# Nanobody variants against a DUF86 domain-containing protein

The target is a DUF86 domain-containing protein from the Terrabacteria group.

Target sequence: MKDKKYIERIIAYCNKIARYLDGVSNIEAFESNEEKVDAVLLNLEQIGETAKKLSDDIKHNTTTIEWNKIIGLRNLISHEYEGVDLTLIFNVARISIPDLLSKLVKIKI

Starting nanobody, numbered sequentially along the chain: EVQLVESGGGLVQAGGSLRLFCAASGFSVSKYHMAWLRQAPGKRREWVAMIFLSGRLYYADSVKDRFTISRDNAKNTVSLQMNSLKPEDTAIYFCAAIRSELGSIFDIKWHWGQGTQVTVSS

The two are predicted to dock like this:
């Protein structure tokens, strides 16, 4: 079943984001490091893209995760014309991604 | 009626140690990511240490290997052990409890303490 592989990929992206934020103490430190910003944005986009591939069955069985908002990450990040709110991205990466990770590791596949 | 109350701040000489405590009421510290942040005069508030629900730890580079965050679920407290203190560690230290509201990655709930002053003299 492909859902197991997709969940494992999302977990890996979450772990990468956590590593990129090691030692990042505030939004100014995040914003000033273009390489970390780009790496975080790429992994957030991949989380959304990969979540889009999940079956309806697994999404229905994991109601503590708002999959539609996670899938929407790609649209938020990929639209260069609308700009990127780096404060929102930093809060998502620092707080929401570790929270998502803690829920993902509990999924039985 | 959610409250976070910090204690243990004070004046300490450089090289010394201090232990901060954060007592929670109205919620369980086991249900939140718990963090210490600090704000020095004229500076922006910065993350110092965080203990996630998963048990994963974060430390700022400036405090790594000197500070230790820990959680005591039975006492409903979080603490910050601060060793080898430097004058640069002088700040108001805030305890925070943080979580995503009902699984929404965009709705982050914060509870803050009032802060405790730490002053490190040379």
């Amino acid at each position: 079943m492909k859902d197991k592989k997709y969940i494992e990929r999302i977990i890996a992206y979450c772990n990468k984001i956590a590593r990129y934020l090691d030692g990042v103490s505030n939004i100014e430190a995040f914003e000033s490091n273009e390489e970390k910003v780009d790496a975080v944005l790429l992994n957030l986009e991949q989380i959304g893209e990969t979540a889009k591939k999940l079956s309806d069955d697994i999404k229905h069985n994991t109601t503590t995760i708002e999959w539609n908002k996670i899938i929407g990450l790609r649209n938020l990040i990929s639209h260069e014309y609308e700009g990127v709110d780096l404060t929102l991205i930093f809060n998502v990466a620092r707080i929401s991604i570790p929270d998502l990770l803690s829920k993902l590791v509990k999924i039985k596949i | 009626e959610v409250q976070l109350v910090e204690s243990g701040g004070g004046l300490v000489q450089a090289g010394g140690s201090l232990r901060l405590f954060c007592a929670a009421s109205g919620f369980s510290v086991s249900k939140y990511h718990m963090a210490w942040l600090r704000q020095a005069p004229g500076k922006r508030r910065e993350w110092v240490a965080m203990i996630f629900l998963s048990g994963r730890l974060y430390y700022a580079d400036s405090v790594k290997d000197r500070f230790t965050i820990s959680r005591d679920n039975a006492k409903n407290t979080v603490s910050l052990q601060m060793n080898s203190l430097k004058p640069e560690d002088t700040a108001i230290y805030f305890c925070a409890a943080i979580r995503s509201e009902l699984g929404s990655i965009f709705d982050i709930k914060w509870h803050w303490g009032q802060g405790t002053q730490v002053t490190v003299s040379s």

Every structure and every effect on binding described here is predicted by computation, not measured.

1. The first round makes S100L in the binder's CDR3, where the serine hydrogen-bonds to target D99. The mutation is predicted to boost binding and enters the working design. Leucine rests against target S96 and D99, and binder Y58 trades its packing on target G23 and V24 for a hydrogen bond to R94. Covering more of the target helix probably outweighs the lost serine bond.

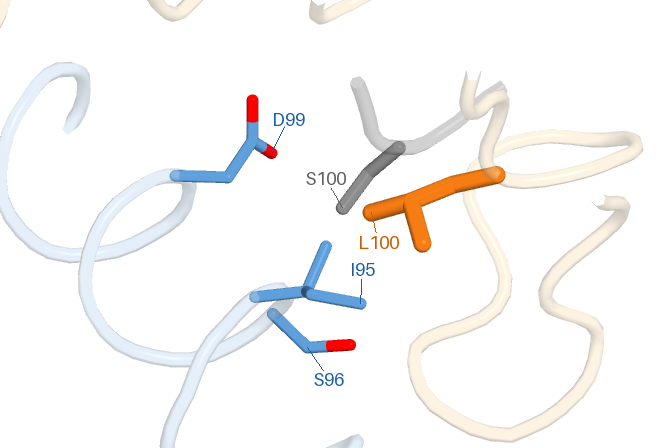
S100L beside target I95, S96 and D99, with the old side chain gray, the new one orange and target residues blue. Dashes in these pictures mark polar contacts in a single prediction; the discussion ignores those that don't recur across predictions.

2. I105V and I108P change two CDR3 isoleucines: I105 touches target I70, L73 and S96, and I108 touches target N91. Together they are predicted to diminish binding sharply, and both are dropped. No reliable bound arrangement emerges. Valine may underfill a hydrophobic patch, or proline may distort the loop.

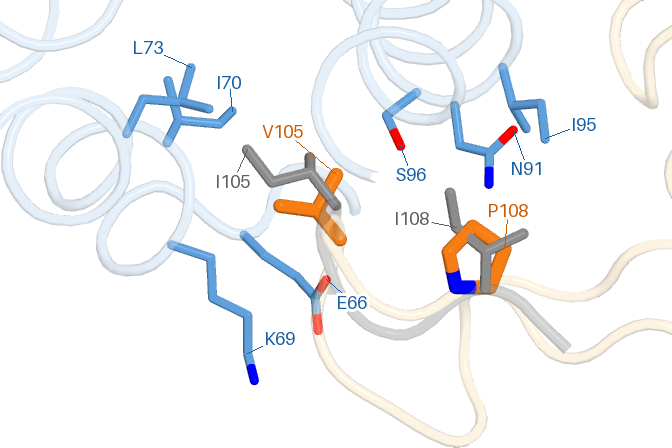
I105V and I108P with target I70, L73, N91 and S96.

3. In CDR2, F52E replaces a ring that lies against target I95 and P98. Binding is predicted to diminish greatly, so F52 stays. The variant cannot be placed with confidence, plausibly because a carboxylate is costly to bury against two nonpolar side chains.

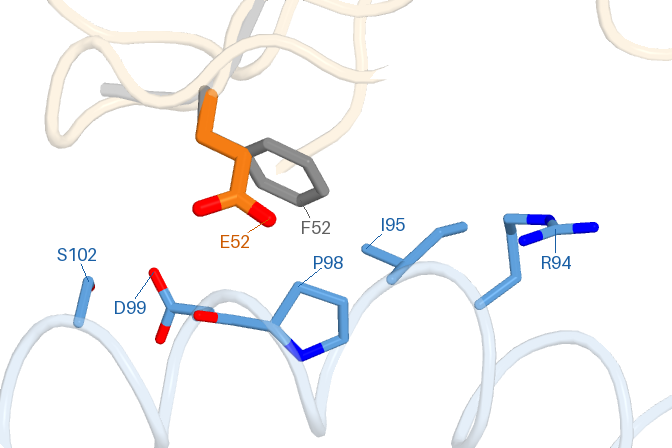
F52E overlaid on the earlier pose, near target I95, P98 and D99.

4. This round pairs I105D with W110T, altering CDR3 residues that meet target I70, L73 and S96, and target I95, respectively. The pair is predicted to diminish binding severely and is set aside. The modelled complex is uncertain. Both mutations remove hydrophobic bulk from the interface, and either could be responsible.

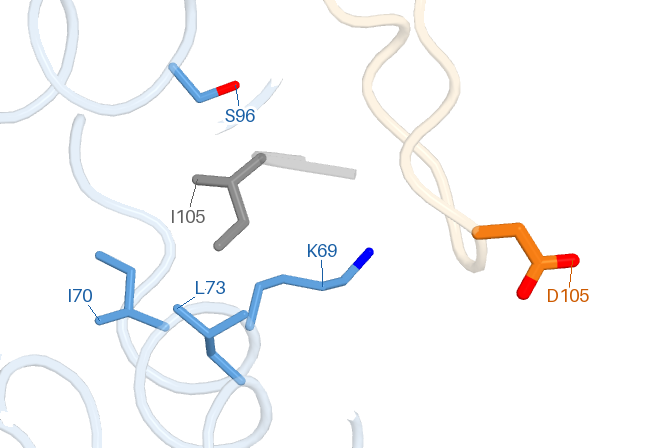
I105D overlaid on the earlier pose, among target K69, I70, L73 and S96.

5. H33D changes a CDR1 histidine that hydrogen-bonds to target D99, while I98V shortens a CDR3 residue resting on target I95. These mutations are predicted to diminish binding steeply, and neither is kept. No dependable pose results. Repulsion between the new aspartate and target D99 is a reasonable explanation, although the smaller valine may contribute.

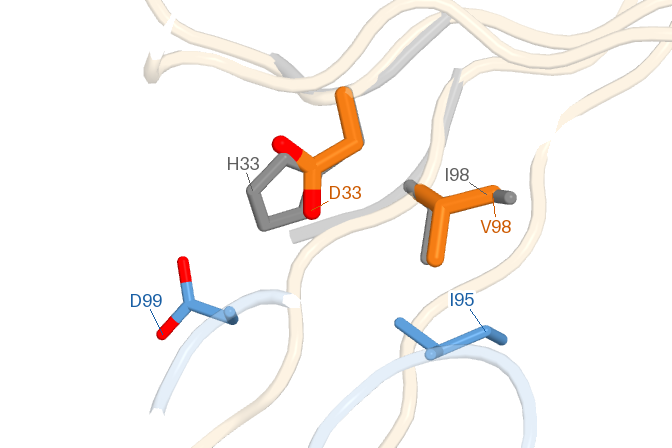
H33D and I98V overlaid on the earlier pose, with target I95 and D99.

6. Binder S104, which only grazes target K69, becomes lysine in S104K. The mutation is predicted to diminish binding strongly, leaving the working design as it is. Its contacts cannot be assigned reliably, but a long, positive side chain would probably be repelled by the target lysine.

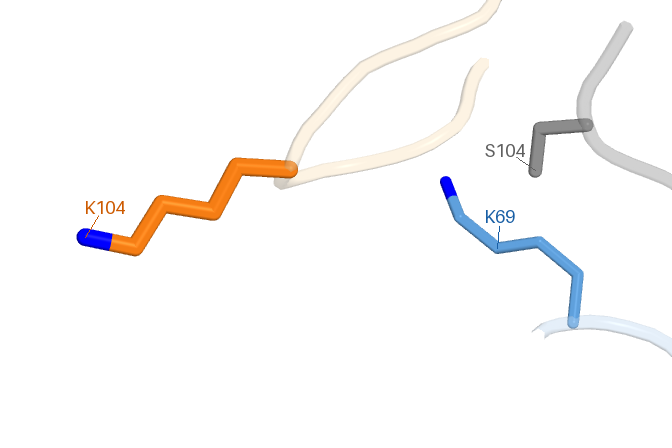
S104K overlaid on the earlier pose, next to target K69.

7. S104W alters the same serine, together with M50W in CDR2, where the methionine contacts target I95. Predicted binding diminishes greatly, and both are discarded. The nanobody has no well-defined placement. Either tryptophan may be too bulky for its site, and this round cannot separate them.

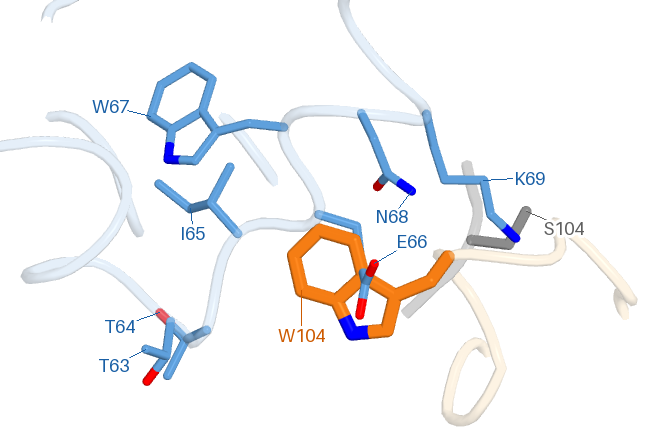
S104W overlaid on the earlier pose, along target T63 to K69.

8. G103R adds a side chain to a CDR3 glycine that lightly brushes target E66. It is predicted to diminish binding by a wide margin and is not retained. Although arginine could in principle pair with the glutamate, no convincing complex forms. The loop may need the small size or backbone freedom of glycine.

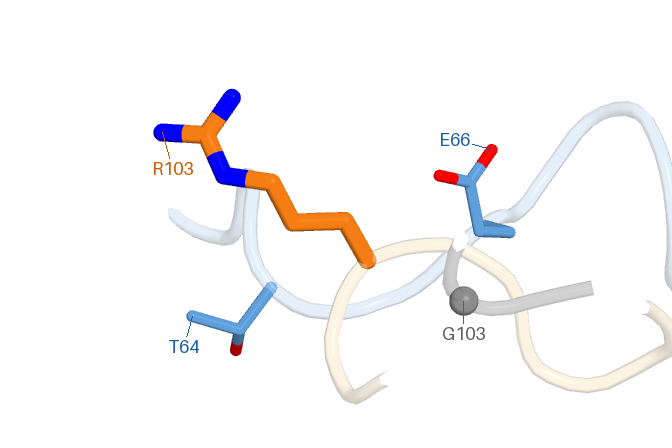
G103R with target T64 and E66.

9. G103Y puts an uncharged aromatic ring at the same position beside target E66. Tyrosine is also predicted to diminish binding heavily, so glycine remains. The pose is again unresolved. Similar results from two chemically different large residues suggest a constraint of space or backbone shape more than of charge.

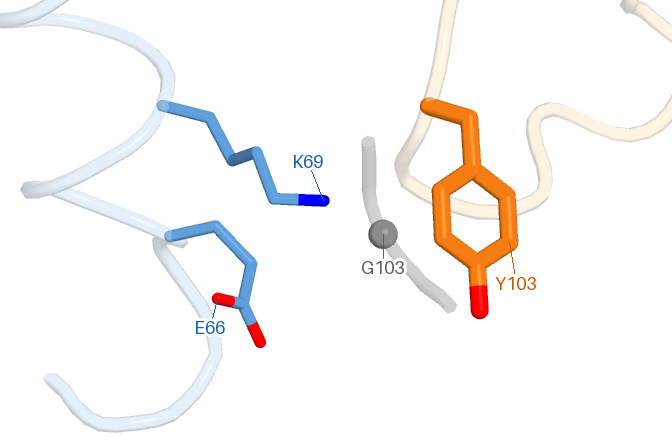
G103Y overlaid on the earlier pose, near target E66 and K69.

10. R56V and L100D come together. Binder R56, in CDR2, has only glancing contact with target P98 and L101, while binder L100 lies on target S96 and D99. The combination is predicted to diminish binding and is not adopted. V56 makes no lasting contact, D100 just reaches target S96, and binder H33 loses its hydrogen bond to target D99. An added negative charge near D99 is the likely difficulty.

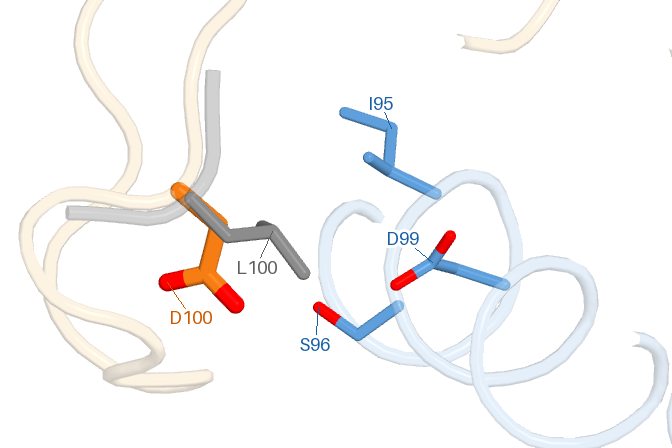
L100D, from the double mutant, with target I95, S96 and D99.

11. L100D is next made alone, again replacing the leucine over target S96 and D99. It is predicted to diminish binding sharply, and leucine stays. No trustworthy pose is obtained, consistent with lost packing and repulsion by target D99. The contacts do not explain why the loss is smaller when R56V is present.

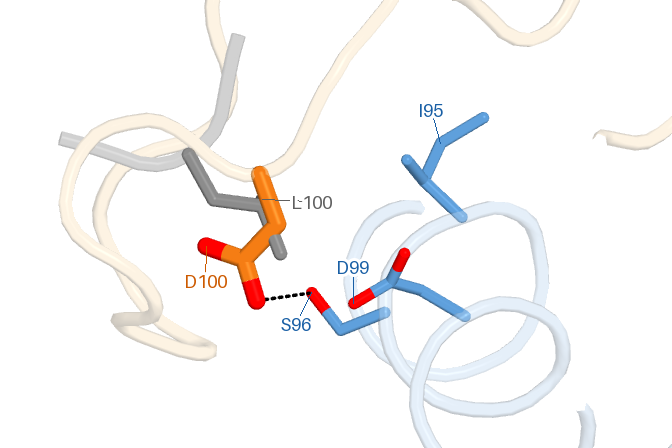
L100D alone, with target I95, S96 and D99.

12. F52Y and L53I alter neighbours in CDR2. F52 sits against target I95 and P98, whereas L53 has no consistent partner. The pair is predicted to boost binding greatly, and both join the working design. Y52 keeps the P98 contact and hydrogen-bonds to the backbone of target R94, while I53 skims target D99 and binder E46 stops packing against target S25. The tyrosine hydroxyl plausibly anchors an already well-placed ring, but neither mutation is tested alone.

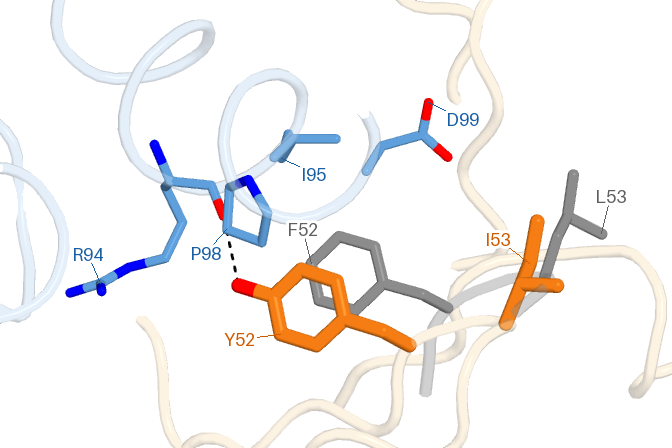
F52Y and L53I beside target R94, I95, P98 and D99.

13. In CDR3, L102N and S104D replace residues that make faint contact with target E66 and, for S104, also K69. They are predicted to boost binding and are carried forward. D104 forms a salt bridge with target K69, while N102 still only grazes E66. Binder G103 gains a backbone-to-backbone hydrogen bond with target E66, and binder I105 now also meets K69. Charge pairing would fit the opposite result of S104K, although N102 may share the credit.

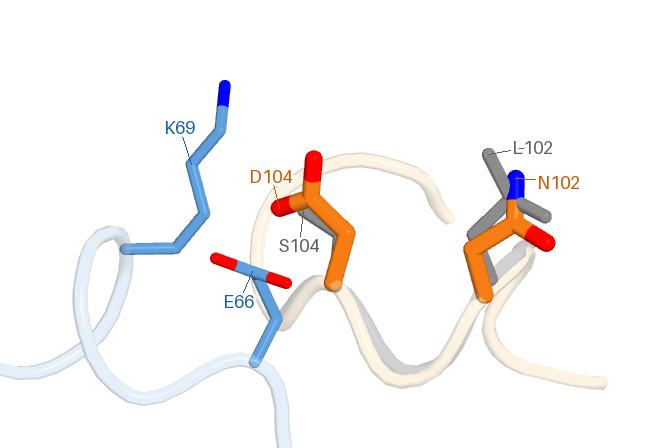
L102N and S104D with target E66 and K69.

14. Y52G removes the ring that contacts target P98 and bonds to the R94 backbone. With it, F106Y adds a hydroxyl to a CDR3 ring set among target K69, L73, L76, L88 and V92. Binding is predicted to diminish severely, and neither is kept. G52 has no stable contact, Y106 loses target L73 and L88, and the bond from binder G103 to target E66 disappears. New contacts from binder S54, R56 and Y58 apparently fail to compensate. The missing ring, a polar group in a hydrophobic pocket, or both may be the cause.

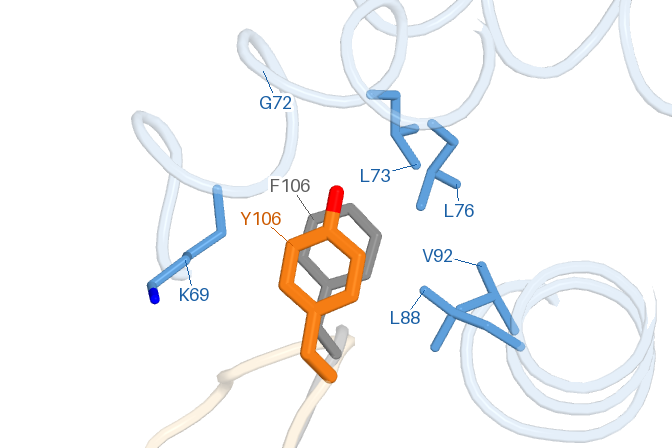
F106Y among target K69, L73, L76, L88 and V92.

15. Y58I replaces a CDR2 tyrosine that lies along target R94 and hydrogen-bonds to both that residue and the V24 backbone. Binding is predicted to be essentially unchanged, and the working design keeps Y58. Isoleucine still leans on target R94, and binder D61 gains a backbone hydrogen bond with target G23. Packing may matter more here than the hydroxyl, or the new bond may offset its loss.

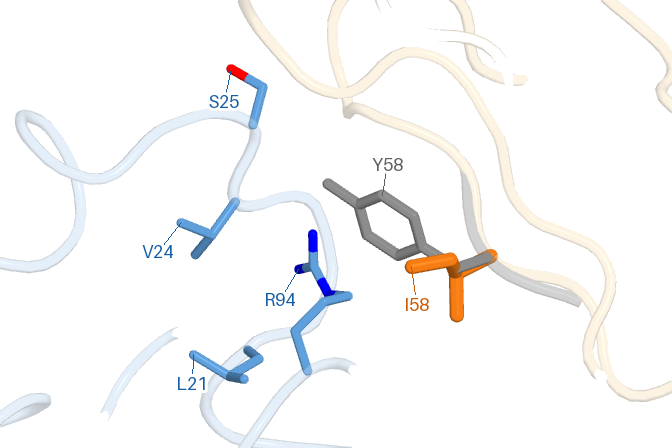
Y58I near target L21, V24, S25 and R94.

16. Y58F removes just the hydroxyl from that tyrosine, and K109N changes a CDR3 residue with no persistent target contact. The pair is predicted to leave binding about level and is not carried forward. F58 contacts target G23, V24 and R94, while N109 stays free. Binder E46 and D61 gain hydrogen bonds to target N26 and G23, respectively, and binder K64 forms a salt bridge with target D22. The hydroxyl again seems dispensable, and the added contacts bring no evident net gain.

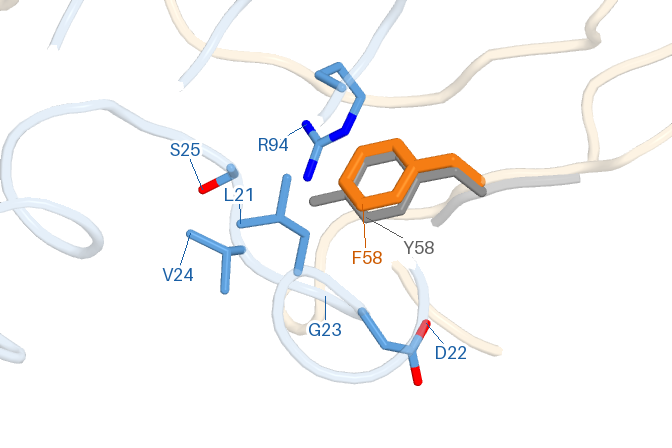
Y58F near target D22, G23, V24 and R94.

17. R56V is combined with I98W. Binder R56 brushes target N15, A18, P98 and L101, and binder I98 rests on target I95. The mutations are predicted to diminish binding greatly and are dropped. V56 has no regular partner, while W98 contacts target I95 and hydrogen-bonds to its backbone. Binder M50 and K64 gain contacts, but Y52 loses its bond to target R94, and W47 and I108 part from target F90 and N91, respectively. The large indole may push the surrounding interface out of register, though R56V cannot be excluded.

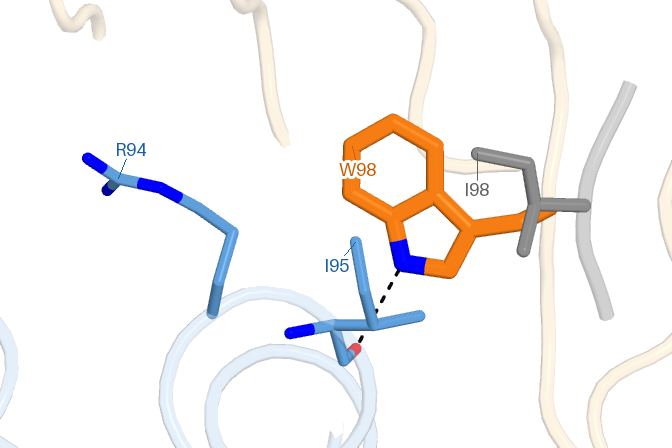
I98W against target R94 and I95.

The best design overall is that of round 13, which carries F52Y, L53I, S100L, L102N and S104D and is predicted to bind far better than the start.

Final sequence: EVQLVESGGGLVQAGGSLRLFCAASGFSVSKYHMAWLRQAPGKRREWVAMIYISGRLYYADSVKDRFTISRDNAKNTVSLQMNSLKPEDTAIYFCAAIRLENGDIFDIKWHWGQGTQVTVSS

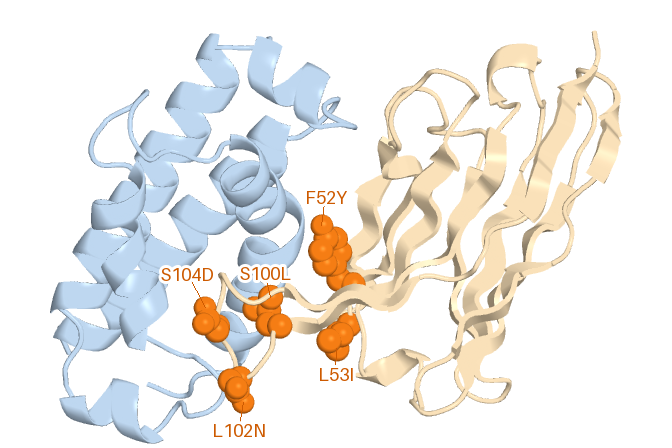
The whole final complex, with the target pale blue, the binder pale orange and the side chains that differ from the start as orange spheres.

Against this target, the predictions favor a hydrophobic core fitted closely to the helices. Binder W47, I98, I108 and W110 surround target I95, while binder I105 and F106 cover the patch formed by target I70, L73, L76, L88 and V92. These positions appear best left nonpolar and near their present size, although the evidence comes from paired mutations and W47 is never varied. Position 52 favors an aromatic ring on target P98, with tyrosine also reaching the R94 backbone. Position 100 favors leucine, and position 58 accepts tyrosine, phenylalanine or isoleucine against target R94.

Around that core, the predictions favor complementary polar partners: binder D104 with target K69, binder H33 with target D99, and glycine at binder position 103 against the backbone of target E66. The modelled framework adds a salt bridge from R44 to target E28 and hydrogen bonds from E46 and W47 to target S25. The changes to avoid are acidic residues near target I95 and D99, a positive charge facing target K69, large side chains at binder position 103, and probably tryptophan where a smaller residue already fits.